# Designing a helical minibinder for an ABM domain

How does a helix grip a surface where greasy side chains lie among charges of both signs? Covering nonpolar patches releases water, but burying a charge is costly unless it finds a partner. This is the problem posed by a site of helices and strands on our target, an ABM domain-containing protein from Pseudomonadota.

Target sequence: MVIEITNYYALPGSADAVLAQRRHASDIRVQLGLPPGRIFRKLEGDGPDVRWECTFESRAELERDLVARGQSEEFAQARKDMHRLLERFERHIQEAVGHLP

Starting minibinder, 79 residues: HLSLEEIEEKIEENKAELKKVNKAYDALSARVRRMEETGEAKINKKLVHDHKFLLDEMEEKMAVLRHQIEQLKEERARR

This is the structural model for those sequences.
């Protein structure tokens, strides 16, 4: 079980726009036949303004996802639009240790 | 409908492009790591952000190239 995580740190005043753009990207994922993932908005404390997570059964499933999104011009444009809203971006690929709920 | 020769040529072209992108990815990834380790990332935040954007694009491009190579190999095997 593999998880992809993206953490979005908005430019000042842009947190709502980042959230809207992440929802748009997840809509594109659904149009491509991909899982939309889960989106989280910061309530309190330090950390990203918006976080996205998606689980995959294997690295092979993630590879297929990367192929599908990489062939999509609409997804590429969504990523460029997101890039303009951010002061910082993080992406992590992690392996599940033990059982995930 | 491609000939075997055309299939082989496309396989070699995609492998060459994959090698180029992978080499560029490794170099850029190492550069970002050095910027973070030396503290330059805090000084030149935009450059690091732009580099990370490119790394994500390169990873997707490499995945697409690997997929295209596999598709061509399957076509070759059907001959």
């Amino acid at each position: 079980m593999v998880i992809e995580i993206t953490n979005y740190y908005a430019l000042p005043g842009s947190a709502d726009a980042v959230l809207a753009q992440r929802r748009h990207a997840s809509d594109i994922r659904v149009q491509l036949g991909l899982p939309p993932g889960r989106i989280f908005r910061k309530l309190e404390g330090d950390g990203p303004d918006v976080r996205w997570e998606c689980t995959f059964e294997s690295r092979a499933e993630l590879e297929r996802d990367l192929v599908a999104r990489g062939q999509s011009e609409e997804f590429a444009q969504a990523r460029k639009d997101m890039h303009r809203l951010l002061e910082r971006f993080e992406r992590h690929i992690q392996e599940a240790v033990g059982h995930l709920p | 409908h491609l000939s075997l020769e055309e299939i082989e040529e496309k396989i070699e072209e995609n492998k060459a492009e994959l090698k180029k992108v992978n080499k560029a990815y490794d170099a850029l990834s190492a550069r970002v790591r050095r910027m973070e380790e030396t503290g330059e990332a805090k000084i030149n935040k935009k450059l690091v952000h732009d580099h990370k954007f490119l790394l994500d694009e390169m990873e997707e491009k490499m995945a697409v190239l690997r997929h295209q190579i596999e598709q061509l190999k399957e076509e070759r095997a059907r001959r």

Every structure and binding effect here is a model's prediction, not an experimental result. Each round mutates the running best and is compared with it. Mutations are always in the binder, on its second helix unless noted, and target residues are labelled as such.

## 1. Glu59→Val

Glu59 rests against target Leu66 and forms a salt bridge with target Arg91. What does Glu59→Val do to affinity for the target?

Prediction: It raises it, and this variant becomes the running best.

Valine gives up the bridge but keeps the contact with target Leu66, while His49 gains a hydrogen bond to the backbone of target Leu86. In this setting, a nonpolar side chain may be cheaper to bury, though the distant bond could also contribute.

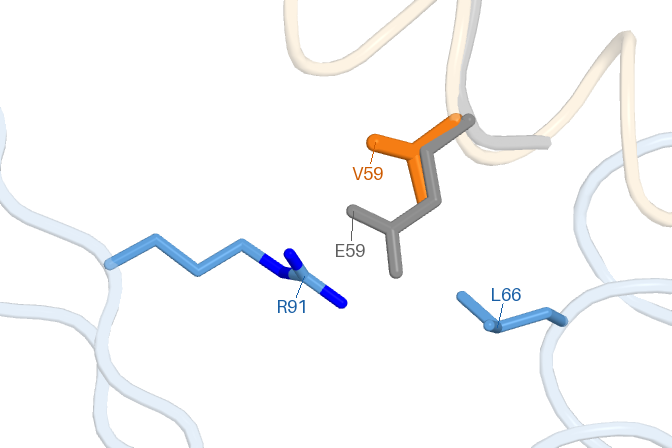
Glu59→Val beside target Leu66 and Arg91, with the old side chain gray, the new one orange and target residues blue. The close-ups each come from a single predicted structure, whose polar contacts are dashed; the text goes by what most predictions agree on, which may be fewer bonds.

## 2. Lys52→Tyr/Glu57→Gln/Arg66→Glu

Lys52 grazes target Phe89, Glu57 brushes target Arg79 and Lys80, and Arg66 pairs with target Glu63. Does Lys52→Tyr/Glu57→Gln/Arg66→Glu cost us anything in binding?

Prediction: Yes, a great deal of binding is lost. The running best stands.

The model cannot place this variant reliably. Putting an acid opposite target Glu63 is a plausible cause, but the three mutations are not separated here.

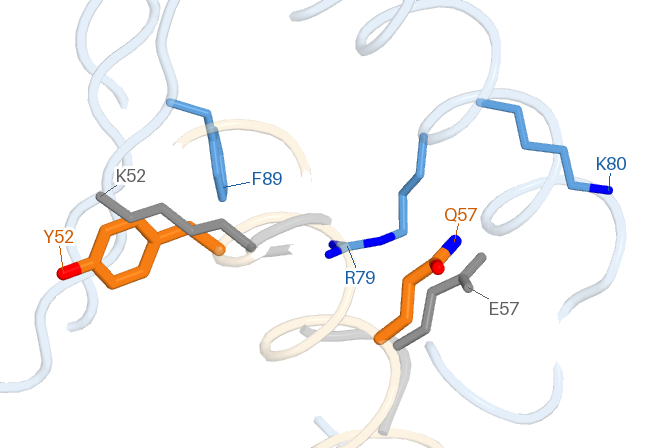
Glu57→Gln and Lys52→Tyr, with target Arg79, Lys80 and Phe89.

## 3. Arg66→Asn

Arg66 offers its positive charge to target Glu63. Does Arg66→Asn strengthen binding?

Prediction: No, binding gets much weaker, so Arg66 stays.

The short, neutral asparagine finds no lasting partner, and His49 loses its bond to the backbone of target Leu86. Asp56 gains packing against target Arg79 and Phe89 and a bridge to target Arg91, apparently too little to compensate. This suggests that the original charge pair is an important anchor.

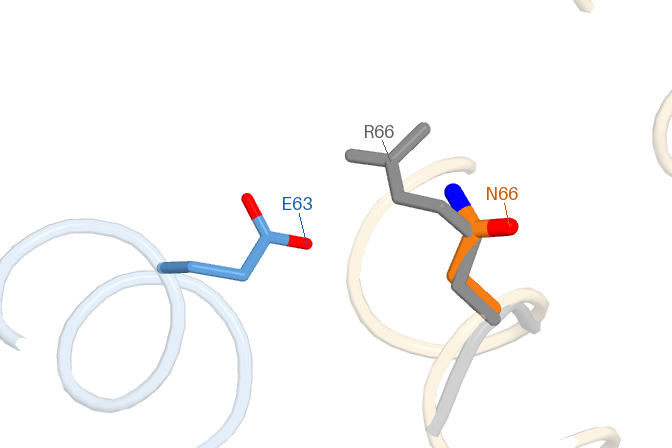
Arg66→Asn, with target Glu63.

## 4. Glu60→Trp/Ala63→Val/His67→Leu

Glu60 lies against target Arg69 and Gly70 and bridges to target Arg79. Ala63 touches target Leu66, and His67 touches target Val67. After Glu60→Trp/Ala63→Val/His67→Leu, how well does this binder bind?

Prediction: Probably far less well than before. None of the mutations is kept.

No dependable bound arrangement emerges. Replacing an acid between arginines with a bulky ring may be responsible, as may crowding at position 63.

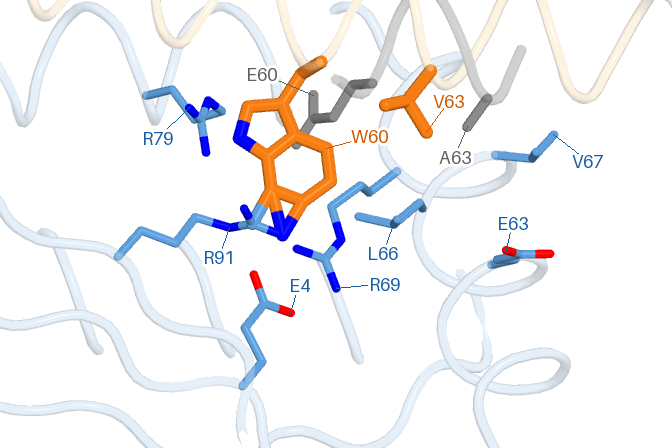
Glu60→Trp and Ala63→Val, with target residues including Leu66, Arg69 and Arg79.

## 5. Lys45→Gln

Lys45 has no persistent contact with the target. Which direction does affinity move with Lys45→Gln?

Prediction: Downward, and the running best is unchanged.

Glutamine finds no steady partner either. Asp56 gains contact with target Phe89, while His49 loses its bond to the backbone of target Leu86. These indirect shifts do not clearly explain the result.

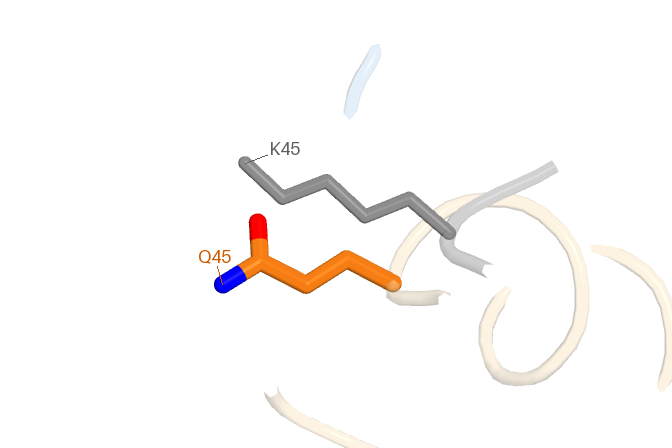
Lys45→Gln, with no target residue near enough to draw.

## 6. Asp50→Asn/Val64→Ile/Arg66→Lys

Asp50 hydrogen-bonds to target His83, Val64 nestles against target Val67, Gly70 and Gln71, and Arg66 bridges to target Glu63. What does Asp50→Asn/Val64→Ile/Arg66→Lys do to affinity?

Prediction: It reduces it sharply, and the variant is dropped.

The modelled complex is too uncertain to show which mutation matters. Each looks conservative, yet asparagine removes a charge, isoleucine adds bulk, and lysine lacks arginine's flat, multipronged hydrogen-bonding group.

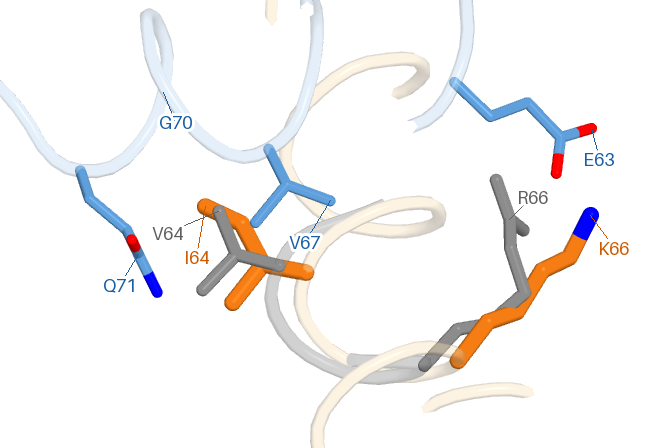
Val64→Ile and Arg66→Lys, with target Glu63, Val67, Gly70 and Gln71.

## 7. Phe53→His

The ring of Phe53 leans on target Arg79, Lys80 and His83. Does Phe53→His cost us anything in binding?

Prediction: Yes, binding is lost, so phenylalanine remains.

Histidine still meets target Arg79 and His83 but no longer reaches target Lys80. A smaller, more polar ring probably covers the hydrocarbon portions of these side chains less well.

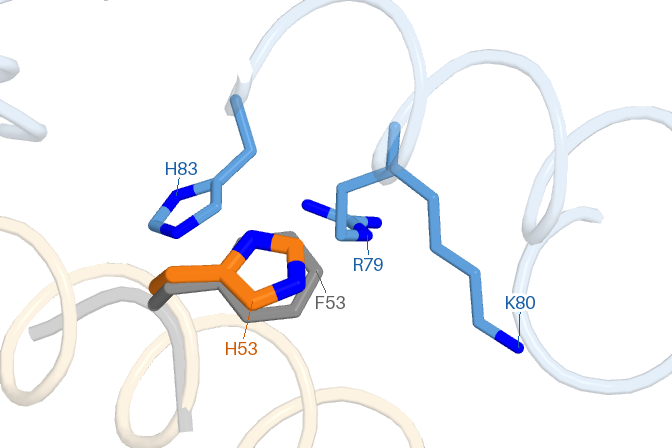
Phe53→His, with target Arg79, Lys80 and His83.

## 8. Asp50→Gly/Asp56→Asn/Glu60→Ala

Asp50 bonds to target His83, and Asp56 only skims target Arg79, Phe89 and Arg91. Glu60 contacts target Arg69 and Gly70 and pairs with target Arg79. Does Asp50→Gly/Asp56→Asn/Glu60→Ala strengthen binding?

Prediction: No, binding gets far weaker. The running best carries on.

The model finds no convincing placement. Stripping three acids from a helix that faces arginines probably removes attraction, and glycine may also loosen the helix.

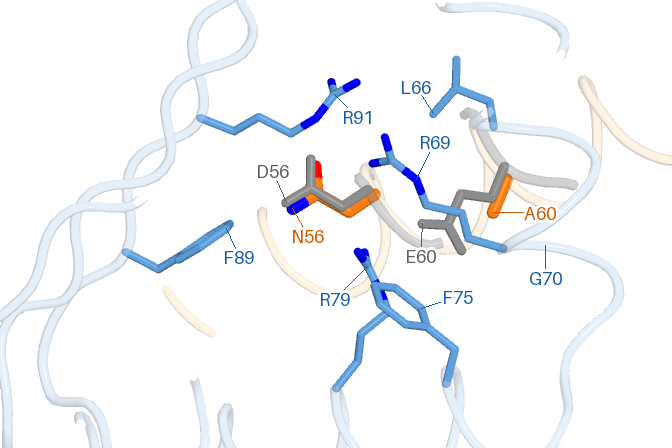
Glu60→Ala and Asp56→Asn overlaid on the earlier design's pose, with target residues including Arg69, Arg79, Phe89 and Arg91.

## 9. Asp56→Gln

The short Asp56 scarcely reaches target Arg79, Phe89 and Arg91. After Asp56→Gln, how well does this binder bind?

Prediction: Probably better than before. Gln56 joins Val59 in the running best.

Glutamine packs against those same residues and hydrogen-bonds to target Arg79, so its extra length seems useful. His49 leaves target His83 and bonds to the backbone of target Phe89. Meanwhile, Asp50 settles against target His83 and Phe53 reaches target Leu86, adjustments that may share the credit.

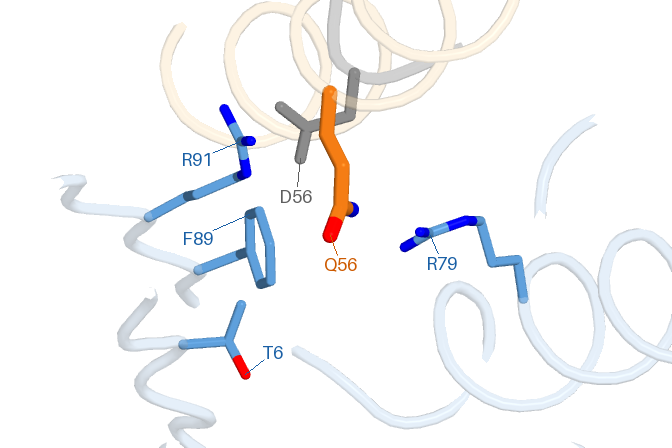
Asp56→Gln, with target Thr6, Arg79, Phe89 and Arg91.

## 10. Glu60→Ser

Glu60 now lies along target Arg69 and forms salt bridges with it and target Arg79. Which direction does affinity move with Glu60→Ser?

Prediction: Downward, so Glu60 is retained.

Serine hydrogen-bonds to target Arg79, but the bridges disappear, and Val64 loses touch with target Val67. A small hydroxyl appears to be a poor substitute for a long acid between positive charges.

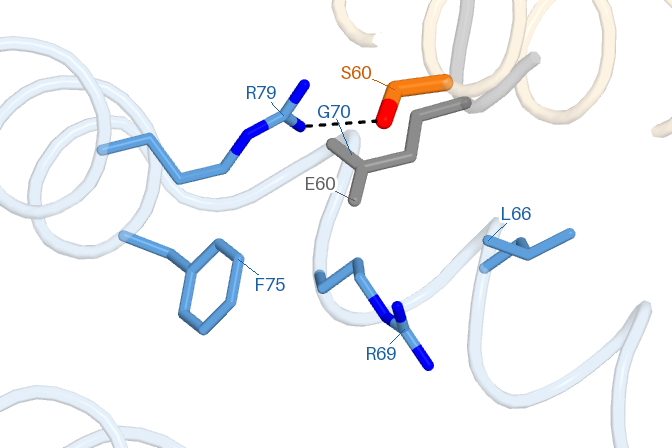
Glu60→Ser, with target residues including Arg69, Gly70 and Arg79.

## 11. Ala63→Glu

The methyl group of binder Ala63 sits against target Leu66. What does Ala63→Glu do to affinity?

Prediction: It reduces it greatly, and alanine stays.

The new glutamate still touches target Leu66 but brings a negative charge close to target Glu63. Arg66 loses its bridge to that residue, Val59 its contact with target Leu66, and Gln56 its bond to target Arg79. Added bulk, compounded by repulsion, probably disturbs the seating of the helix.

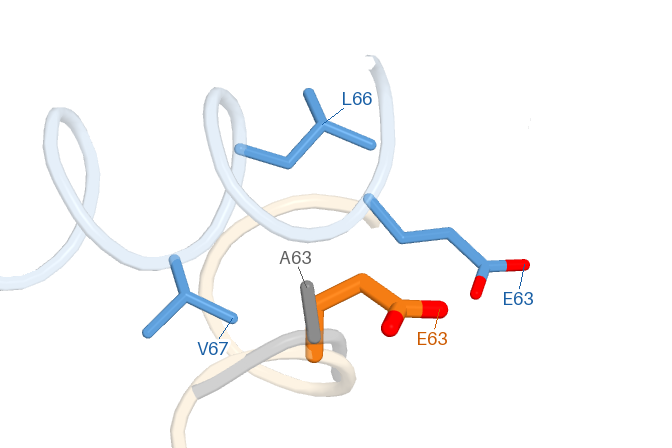
Binder Ala63→Glu, with target Glu63, Leu66 and Val67.

## 12. Lys45→Gln

With Gln56 now in place, Lys45 still lacks a steady target partner. Does Lys45→Gln cost us anything in this setting?

Prediction: No appreciable cost; binding holds. The running best is not replaced.

Glutamine again makes no lasting contact. The contrast with round 5 suggests that a mutation's effect depends on the surrounding sequence.

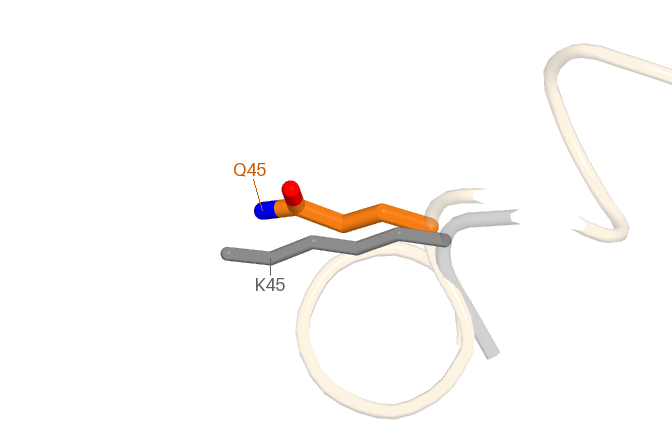
Lys45→Gln, with no target residue within drawing range.

## 13. His49→Arg/Gln56→Ser/Ala63→Leu

His49 touches target Arg88 and bonds to the backbone of target Phe89. Gln56 bonds to target Arg79 and lies against target Arg79, Phe89 and Arg91, while Ala63 meets target Leu66. Does His49→Arg/Gln56→Ser/Ala63→Leu strengthen binding?

Prediction: No, binding gets much weaker, and all three are discarded.

Without a trustworthy complex, the cause stays open. Arginine could repel target Arg88, serine could fall short of its neighbours, and leucine could crowd target Leu66.

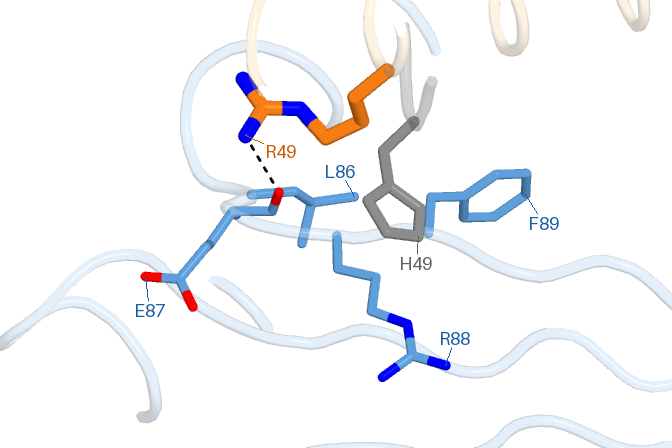
His49→Arg, with target Leu86, Glu87, Arg88 and Phe89.

## 14. Phe53→Tyr/Glu60→Lys/Arg66→Tyr

Phe53 covers target Arg79, His83, Leu86 and Phe89. Glu60 bridges to target Arg69 and Arg79, and Arg66 to target Glu63. After Phe53→Tyr/Glu60→Lys/Arg66→Tyr, how well does this binder bind?

Prediction: Probably far less well. We keep the running best.

The binder's position on the target becomes uncertain. Reversing the charge at 60 and removing it at 66 are likely contributors, in line with rounds 10 and 3. Tyrosine at 53 cannot be judged separately.

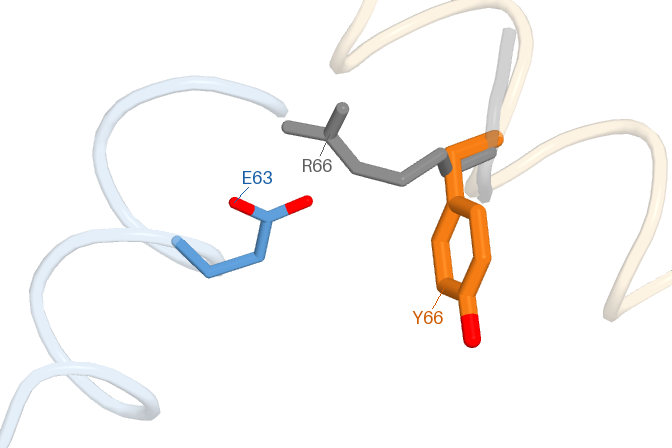
Arg66→Tyr overlaid on the earlier design's pose, with target Glu63.

## 15. Gln56→Glu

Gln56 fits against target Arg79, Phe89 and Arg91, hydrogen-bonding to the first. Which direction does affinity move with Gln56→Glu?

Prediction: Downward, so glutamine is kept.

Glutamate preserves the packing and forms a salt bridge with target Arg79. However, His49 abandons target Arg88 and Phe89 for target His83, against which Asp50 no longer packs. The bridge may not repay this rearrangement and the cost of partly burying a charge.

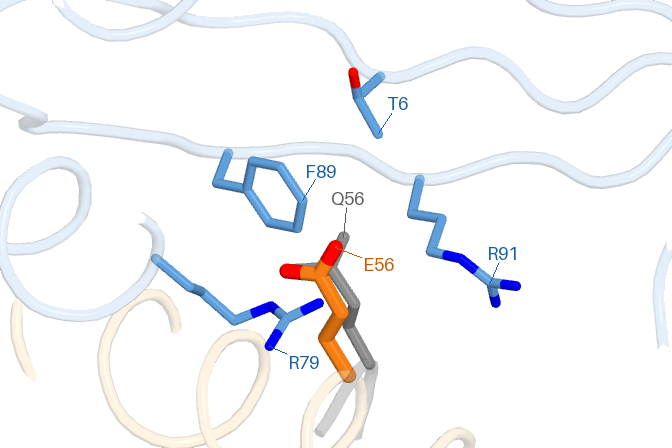
Gln56→Glu, with target Thr6, Arg79, Phe89 and Arg91.

## 16. Lys45→Gln/His49→Ala/Val59→Glu

Lys45 has no regular partner, His49 touches target Arg88 and bonds to the backbone of target Phe89, and Val59 meets target Leu66. What does Lys45→Gln/His49→Ala/Val59→Glu do to affinity?

Prediction: It raises it, and all three mutations enter the running best.

Gln45 now contacts target Arg88, and Ala49 tucks against target Arg88 and Phe89. Glu59 touches target Leu66 and restores the bridge to target Arg91. Lys46 gains a bond to the backbone of target His83 and Lys52 packs against target Phe89, although Gln56 loses that contact and its bond to target Arg79.

A smaller residue at 49 may let this end of the helix approach the target strand. No single mutation can take the credit, particularly as round 1 favors valine at 59 in another setting.

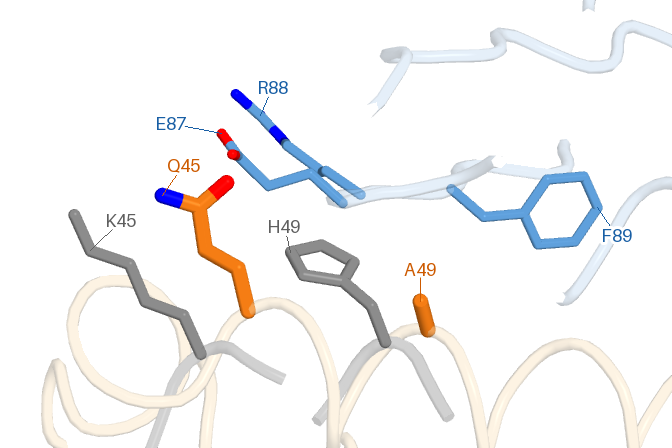
His49→Ala and Lys45→Gln, with target Glu87, Arg88 and Phe89.

## 17. Ala63→Phe

Binder Ala63 still rests on target Leu66. Does Ala63→Phe cost us anything in binding?

Prediction: Yes, the loss is large, and the mutation is rejected.

The ring contacts target Glu63 and Leu66, but Arg66 loses its bridge to the former and Glu59 its packing against the latter. Round 11 shows similar losses, suggesting that size is the shared problem.

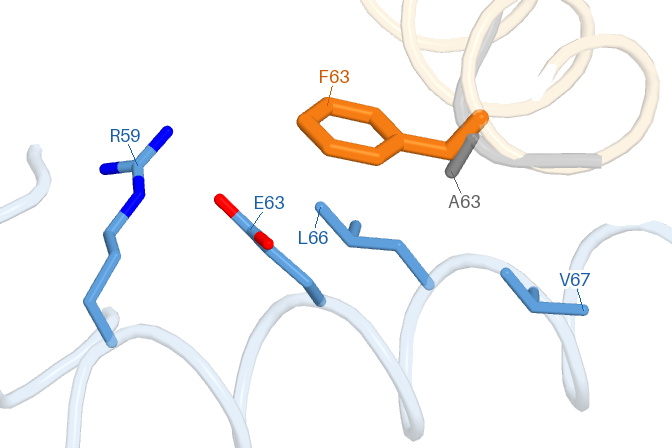
Binder Ala63→Phe, with target Arg59, Glu63, Leu66 and Val67.

## 18. Arg33→Glu

Arg33, on the binder's first helix, makes no sustained target contact. Does Arg33→Glu strengthen binding?

Prediction: No, binding stays about the same, and the mutation is not carried forward.

Glutamate also leaves the target alone, which probably explains why reversing this charge matters so little.

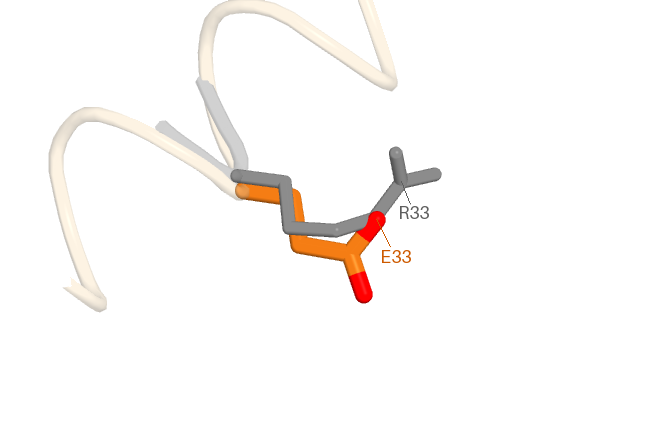
Arg33→Glu, with no target residue close enough to show.

## The overall best design

The design from round 16 is the overall best: HLSLEEIEEKIEENKAELKKVNKAYDALSARVRRMEETGEAKINQKLVADHKFLLQEMEEKMAVLRHQIEQLKEERARR

It differs from the start by Lys45→Gln/His49→Ala/Asp56→Gln, with position 59 back at glutamate. It is predicted to bind far better than the starting design, and its interface is modelled with confidence.

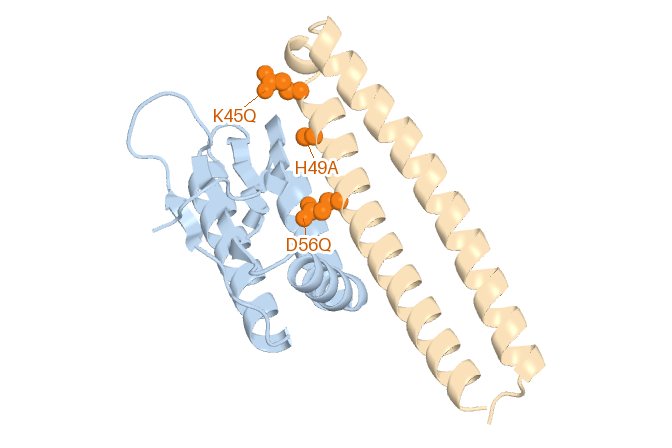
The whole final complex, with the target pale blue, the binder pale orange and side chains that differ from the start as orange spheres.

## What this target wants from a binder

The predictions favor a helix face with well-placed charges: Arg66 opposite target Glu63, and Glu60 between target Arg69 and Arg79. Position 59 packs against target Leu66 as valine or glutamate, the latter also pairing with target Arg91.

They also favor a nonpolar ring at 53 over target Arg79, His83, Leu86 and Phe89, a neutral glutamine rather than either acid at 56, and a small alanine at 63. Ala49 and Gln45 suit the strand around target Arg88, though their support comes only from a combined change. Asp50 bonds to target His83, Lys46 bonds to the nearby target backbone, and Val64 and His67 cover target Val67, but none of these is tested alone.

The predictions argue against bulk at 63, removing or reversing the charges at 60 and 66, and a smaller, polar ring at 53. Even a new salt bridge can come with lower predicted affinity, so each contact is best judged alongside what happens to its neighbours.